# Nanobody design against a Bacteroidota MIP18 family-like domain-containing protein

Target sequence: MNTIFDLAQRITKVEHPYIKNSLTNLGIVTDIDLEDDLVQLEFVWPFPNIPIREELIASIENVVNDLGFKLSFTERIMTPQEKNEFLVLEKSGWKGKPKA

Starting nanobody, numbered sequentially along the chain: EVQLQASGGGLVQAGGSLRLSCAASRSIRNILVVGWYRQAPGKQRELVASILIYRSTDYPDSVKGRFAISRDNAENTVYLQMNSLKPEDTAVYYCNTVSLRGEEFWGQGTQVTVSS

A model of the two together, with the target as the first chain:
């Protein structure tokens, strides 16, 4: 019963902890495909050494596992154009950290 | 507030073919998936085809091999090619999208009637 459409609905609702936007709309999660019970996708990081990398991966893995699928992923760094688009979305949706 | 318009329905004899189109009233920039659903009177909506923007398609067994979904990325239009139509394919057909933001949009339906 878990289809490509169910996967799409769940994955696109995973939001960044600090940005009011989904990981898919931010371009952090892309190239999503499903073959049998294996979800394949790509994490695309705006910077090297993302401090919350494992948290972001876990947020997607939890959704994929809840649907009964396995996760396989690759990683890369955003191109300059991808990063520029990400920064616009980050600025407009920044949730803020607690005041300094 | 994007609207989707399904078109291309009509009356066709069993064994015939139809091609449905789903066009947005405005450009949809960040669609992740497009699906086609159908609903006959007194029945629940049934997904009959879906396509992820990257490549995978999916079909239930009832239409597999007869229906083919495709997307024209340049035109933001999705097609459903329906071949070897049967009277049980008679229904209102709807297209549906989920964006990269998780927004869901539904089109107006188009009637498909398959006579024996």
């Amino acid at each position: 019963m878990n289809t490509i459409f169910d996967l799409a609905q769940r994955i696109t609702k995973v939001e960044h902890p600090y940005i009011k936007n989904s990981l898919t709309n931010l371009g952090i999660v892309t190239d999503i495909d499903l073959e049998d019970d294996l979800v394949q996708l790509e994490f695309v990081w705006p910077f090297p050494n993302i401090p919350i990398r494992e948290e972001l991966i876990a947020s997607i893995e939890n959704v994929v596992n809840d649907l009964g699928f396995k996760l396989s992923f690759t990683e890369r760094i955003m191109t300059p154009q991808e990063k520029n688009e990400f920064l616009v979305l980050e600025k407009s949706g920044w949730k803020g950290k607690p005041k300094a | 507030e994007v609207q989707l318009q399904a078109s291309g329905g009509g009356l066709v004899q069993a064994g015939g073919s139809l091609r449905l189109s789903c066009a947005a009233s405005r450009s949809i920039r960040n669609i992740l998936v497009v699906g086609w659903y159908r609903q006959a009177p007194g029945k629940q909506r049934e997904l009959v085809a879906s396509i992820l923007i990257y490549r995978s398609t999916d079909y239930p067994d009832s239409v597999k091999g007869r229906f083919a979904i495709s997307r024209d990325n340049a035109e933001n239009t999705v097609y459903l090619q329906m071949n070897s139509l049967k009277p049980e394919d008679t229904a209102v057909y709807y297209c549906n999208t989920v964006s990269l933001r998780g927004e869901e949009f539904w089109g107006q339906g188009t009637q498909v009637t398959v006579s024996s």

All structures and binding outcomes here were predicted by computation, and none was measured in an experiment.

## Position 55 and the CDR3 loop

The first mutant combined R55K in CDR2 with V98I in CDR3 and was predicted to bind more tightly than the starting design. Arg55 had made no lasting contact, whereas Lys55 formed a salt bridge with target Asp31 and lay against Asp33. Ile98 kept valine's contacts with Phe5 and Gln9 on the target helix and, being one carbon larger, also reached Ala8 and Thr12. Nearby, binder Leu52 and Ser56 gained contacts with target Asp33, while Tyr54 lost those with Asp31 and Ile32. Either swap could have supplied the gain, and both were carried into the parent, the best design so far.

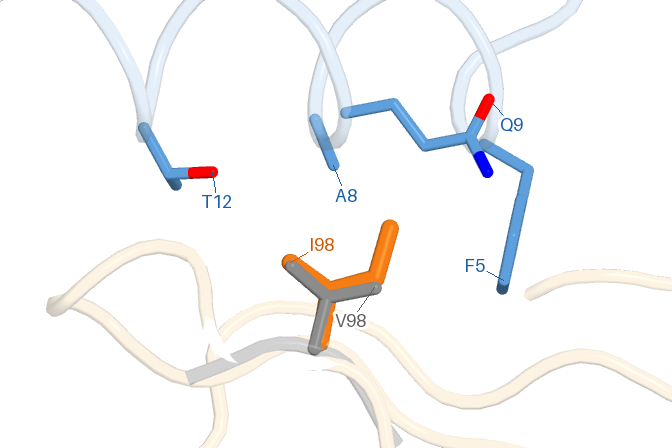
V98I with target Phe5, Ala8, Gln9 and Thr12, showing the old side chain in gray, the new one in orange and the target in blue. Throughout, dashed lines are the polar contacts of just the one model drawn; the description keeps to bonds found in a majority of the models.

With K55H and G102N together, predicted binding was far weaker. In the parent, Lys55 paired with target Asp31, and the backbone of Gly102 in CDR3 hydrogen-bonded to target Lys13. The mutant could not be placed reliably on the target. A shorter, mostly neutral histidine may have failed to replace the lysine, or the loop may have needed glycine's flexibility. Neither swap was kept.

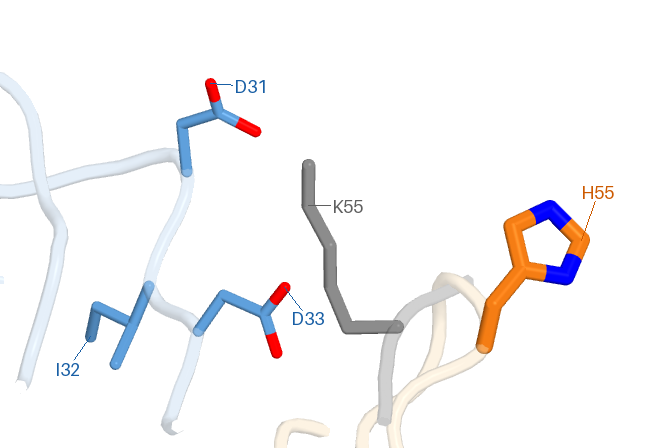
K55H laid onto the parent's pose, with target Asp31, Ile32 and Asp33.

S99D, in CDR3, came out ahead in the prediction and joined the parent. Serine and aspartate alike only grazed target Thr12, so direct contacts did not explain the improvement. The added negative charge may have acted at a distance or influenced the loop's shape.

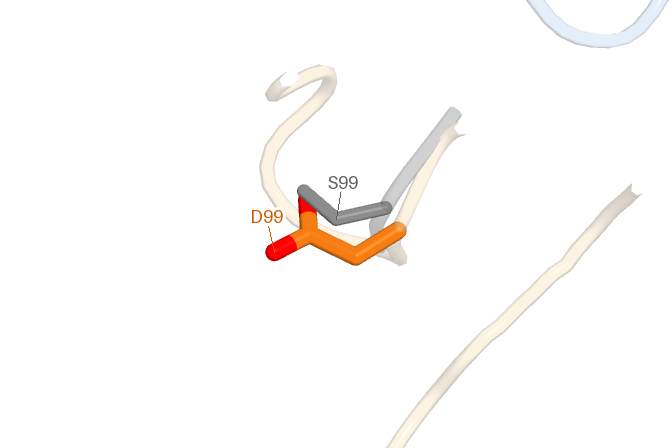
S99D, with no target residue near enough to be drawn.

Next along the loop, L100Q ranked far lower in predicted binding and was dropped. Leu100 had rested against target Thr24 and Asn25, with its backbone hydrogen-bonded to both and to Ser22. Glutamine retained the Ser22 and Thr24 contacts but let go of Asn25. Binder Ile98 also lost target Thr12, and Gly102 lost its bond to Lys13. The nonpolar leucine probably helped seat this whole stretch of CDR3.

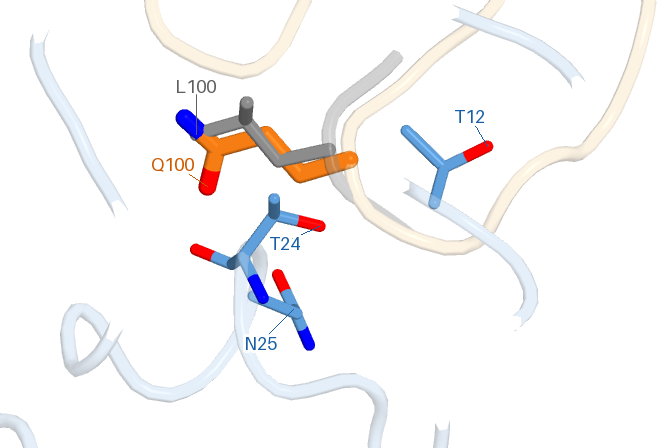
L100Q with target Thr12, Thr24 and Asn25.

## CDR2 beside the target's Ile4 and Asp33

The CDR2 swap T57L was expected to hurt binding, and threonine stayed. Both side chains only brushed target Ile4, so the larger leucine added no useful packing. The contacts left the loss unexplained, though threonine's branched shape may have better suited the local backbone.

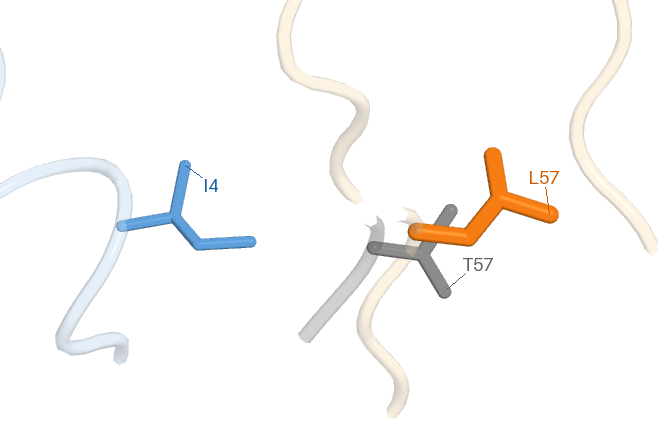
T57L with target Ile4.

Pairing K55G with D58N left predicted binding about the same. Gly55 gave up the salt bridge to target Asp31 and the contact with Asp33, and Asn58 no longer touched Ile4 as aspartate had. Binder Leu52 also lost target Asp33, and Ser56 lost its bond to the Leu34 backbone. That these losses cost so little was surprising. Removing a positive and a negative charge together may have balanced out, but the contacts offered no explanation. The parent was retained.

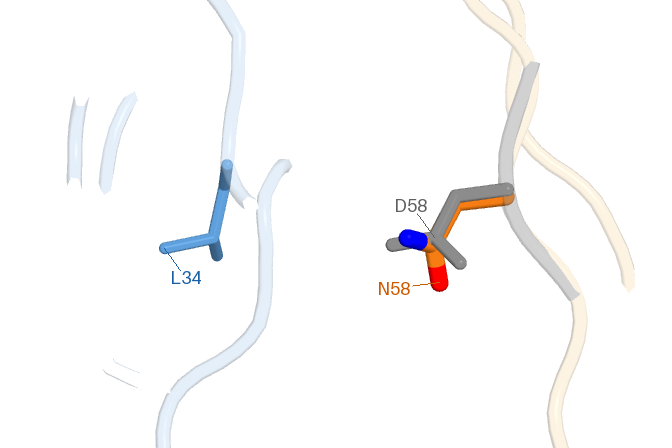
D58N with target Leu34, the parent laid onto the mutant's pose.

K55V alone was predicted to bind far more weakly and was rejected. No dependable pose emerged to compare with lysine's contacts at target Asp31 and Asp33. Valine cannot form the salt bridge, but neither could glycine in the previous mutant. Its branched, nonpolar side chain may also have fitted poorly in this turn next to acidic target residues.

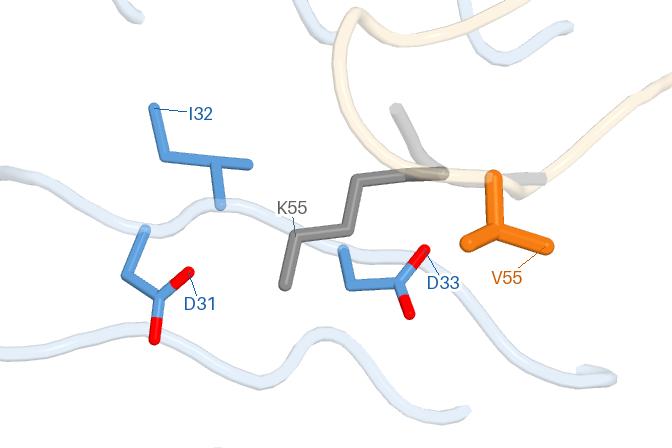
K55V with target Asp31, Ile32 and Asp33.

## The patch around the target's Ile4, Phe5 and Ala8

At the base of CDR3, N96A ranked higher in predicted binding and was carried forward. Asn96 and Ala96 both lay against target Phe5. A small methyl group may have fitted the aromatic ring more comfortably, although the unchanged contacts gave no clear reason for the gain.

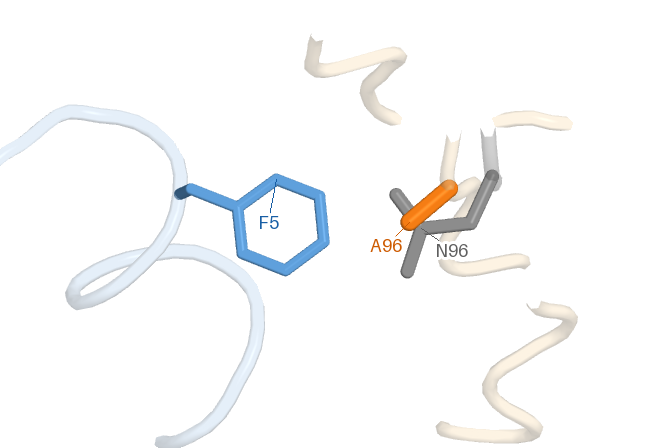
N96A with target Phe5.

The mutant carrying V33A in CDR1 and Y54G in CDR2 came out far ahead in the prediction. Val33 had pressed against target Phe5 and Ala8, which alanine only skimmed. Tyr54 had no persistent target contact by this stage, and glycine had none either. New contacts appeared elsewhere: binder Ser50 met target Ile4, and Glu104 formed a salt bridge with target Lys13. Less bulk may have let the surfaces settle together, or glycine may have eased the CDR2 turn. Neither swap was tested alone, and both entered the parent.

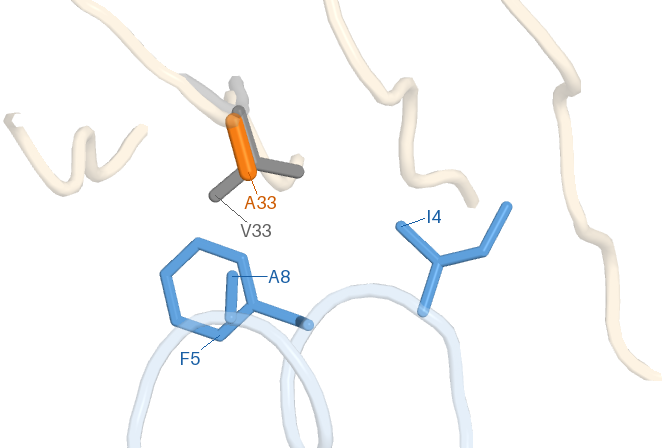
V33A with target Ile4, Phe5 and Ala8.

Predicted binding was weaker with L52F in CDR2, so leucine remained. Leu52 sat against target Ile4 and Asp33. Phenylalanine kept those contacts and added Leu7, Ala8 and Ile32. Touching more of the target was therefore no guarantee of a better design, and the rigid ring may have crowded a space that leucine already filled well.

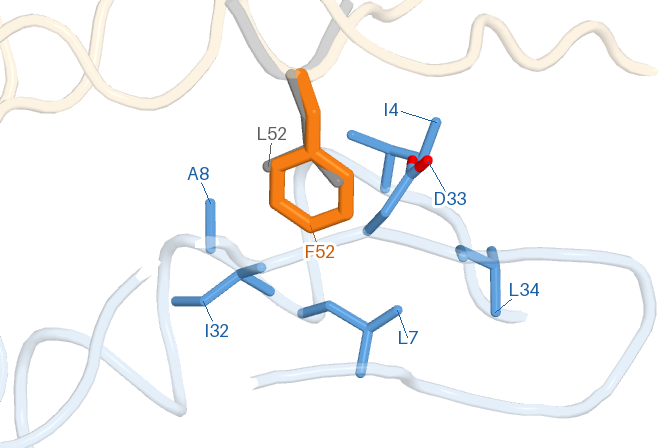
L52F with target Ile4, Leu7, Ala8, Ile32, Asp33 and Leu34.

L52M together with S56K fell far behind in the prediction. Met52 kept target Ile4 but traded Asp33 for Ile32. Ser56 had hydrogen-bonded to target Asp33 and the Leu34 backbone, whereas Lys56 held only the Leu34 bond and leaned against Ile4. Binder Ala33 gained contact with target Phe5, but Leu47 and Ala96 lost it, and Ser50 lost Ile4. Disrupted bonding along the target strand was a plausible cause, though the blame could not be divided between the swaps. Both were discarded.

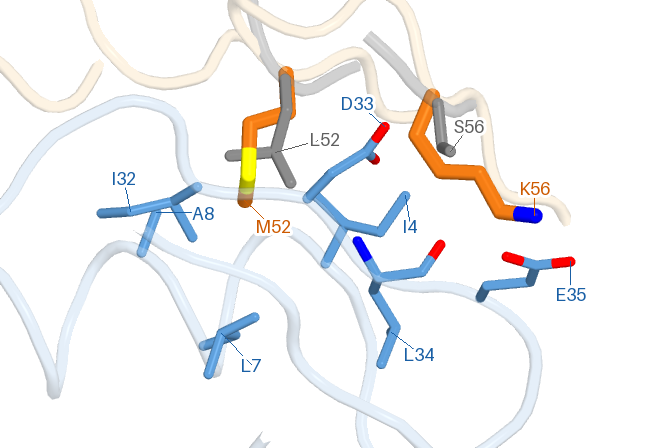
L52M and S56K with target Ile4, Leu7, Ala8, Ile32, Asp33, Leu34 and Glu35.

## Charged contacts and the face of the target helix

K55M with E104Q was expected to hurt binding severely, and neither was adopted. Met55 made no stable contact in place of lysine's with target Asp31 and Asp33. In CDR3, Gln104 preserved glutamate's hydrogen bond to target Gln9 but lost the packing against it and the salt bridge to Lys13. Target Phe5 also exchanged binder Ala96 for Ala33 as a partner. Both swaps kept roughly the same length while removing a charge, which suggested that charge pairing mattered at one or both sites.

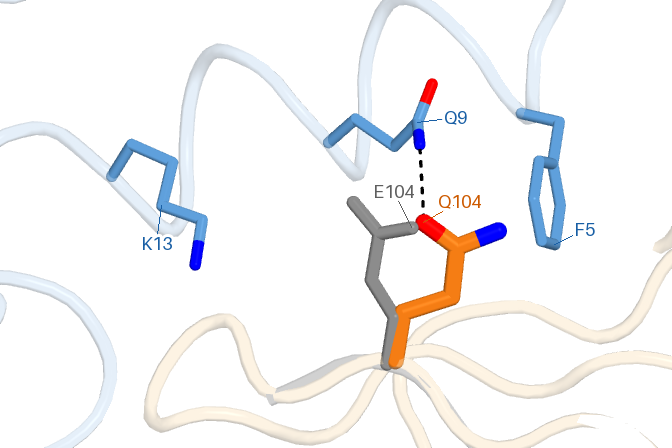
E104Q with target Phe5, Gln9 and Lys13.

In CDR1, L32F made no appreciable difference to predicted binding. Leu32 touched target Ala8 and Ile32, and phenylalanine extended this to Ile11 and Thr12, while binder Ser50 picked up target Phe5. The site apparently had room for a ring but did not reward it, so the parent kept leucine.

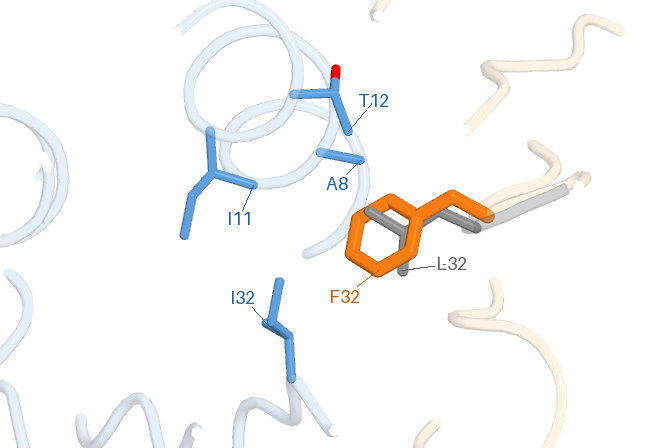
L32F with target Ala8, Ile11, Thr12 and Ile32.

The CDR2 pair S50N and K55P ranked far lower in the prediction and was set aside. Asn50 touched target Ile4 as serine had, but Pro55 lost the Asp31 salt bridge and scarcely reached Asp33. Binder Leu47 and Ala96 came away from target Phe5, which Ala33 now met, and Ile98 lost Thr12. Proline's constrained backbone or asparagine's extra bulk could have shifted the nanobody along the helix.

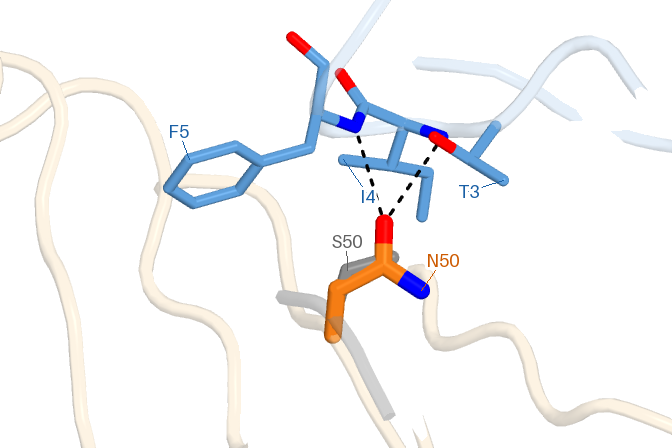
S50N with target Thr3, Ile4 and Phe5.

When I28L in CDR1 accompanied K55G, the mutant was predicted to bind much more weakly, and the parent stood. Position 28 made no sustained target contact with either side chain. Gly55 lost target Asp31 and only grazed Asp33. Target Phe5 again gained binder Ala33 while losing Leu47 and Ala96, and the salt bridge from Glu104 to target Lys13 disappeared. K55G had been tolerated earlier, but alongside D58N and while Tyr54 was still present. Adjacent glycines may now have loosened CDR2 too much, or I28L may have disturbed CDR1 from within.

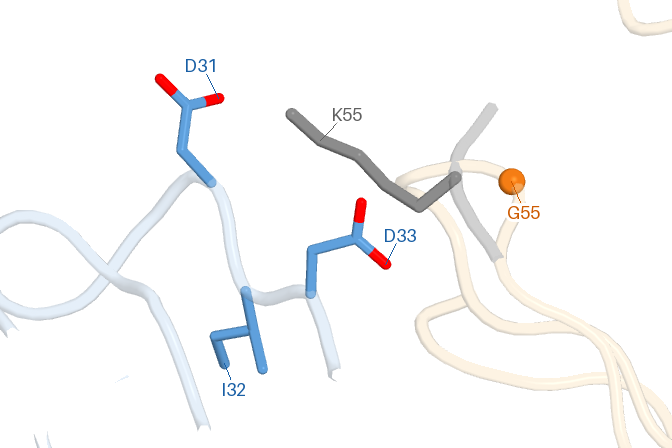
K55G with target Asp31, Ile32 and Asp33.

A96D came out about level with the parent in the prediction and was not taken up. Aspartate lay against target Phe5 as alanine had, and binder Ala33 also made contact with the ring. Binder Glu104 lost its packing on target Gln9 and its salt bridge to Lys13, suggesting that this bridge was not indispensable. The tolerance of aspartate also argued against reading the earlier N96A gain as a simple dislike of polar groups.

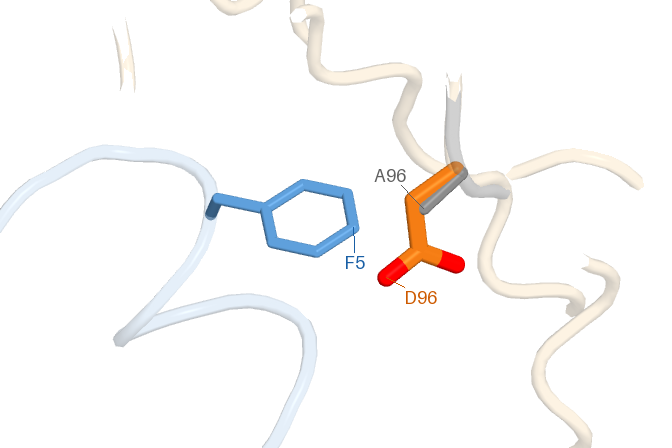
A96D with target Phe5.

With I98Y, predicted binding was much weaker, and isoleucine was kept. Tyrosine still touched target Phe5, Ala8 and Gln9 but no longer Thr12. Binder Ala33 gained target Phe5, while Glu104 lost its hydrogen bond and packing with Gln9 as well as its bridge to Lys13. The large ring probably fitted the helix poorly and displaced the neighboring glutamate.

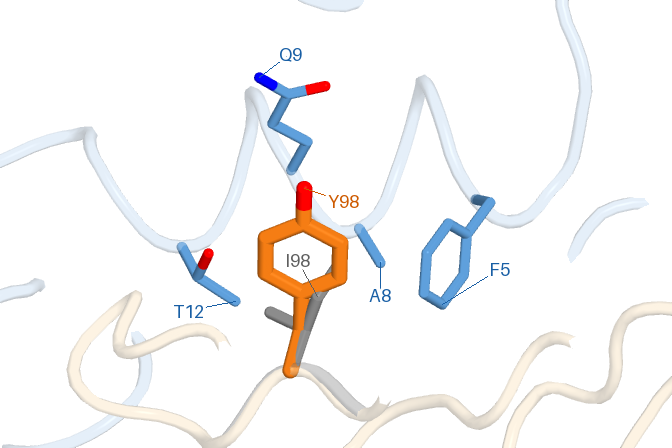
I98Y with target Phe5, Ala8, Gln9 and Thr12.

## The assembled interface

The best design overall carried V33A, Y54G, R55K, N96A, V98I and S99D. It was predicted to bind far more tightly than the starting nanobody, and its interface was modelled with confidence.

Final nanobody sequence: EVQLQASGGGLVQAGGSLRLSCAASRSIRNILAVGWYRQAPGKQRELVASILIGKSTDYPDSVKGRFAISRDNAENTVYLQMNSLKPEDTAVYYCATIDLRGEEFWGQGTQVTVSS

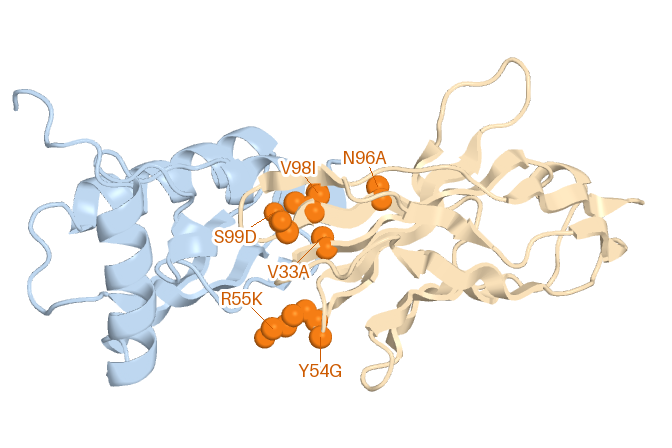
The whole final complex, with the target in pale blue, the binder in pale orange and the side chains that differ from the start as orange spheres.

## What the predictions favor

Against the target helix running from Ile4 to Lys13, the predictions favored compact nonpolar side chains. Binder Ile98 spanned target Phe5, Ala8, Gln9 and Thr12, Leu52 covered Ile4, and Leu32 met Ala8. Framework Tyr37 and Leu47 joined Ala96 around target Phe5. Aromatic swaps ranked lower at binder positions 52 and 98 and brought no benefit at 32. Small residues at 33 and 54 were favored as a pair, and position 96 accepted alanine or aspartate.

At the target's acidic edge, Asp31 and Asp33, the preferred arrangement was binder Lys55 for the salt bridge and Ser56 for hydrogen bonds along the strand. Every mutant that replaced Lys55 ranked far lower except K55G with D58N, although only K55V tested the position alone. Lysine was thus the safest choice there, and threonine was preferred to leucine at binder position 57.

In CDR3, the predictions favored Leu100 against target Thr24 and Asn25, with its backbone hydrogen bonds intact, and Asp99 despite its minimal contact. Binder Gly102 and Glu104 served target Lys13 and Gln9, though neither was changed in isolation. The clearest things to avoid were glutamine at binder position 100, valine at 55, and added bulk at 52 or 98, even where it touched more of the target.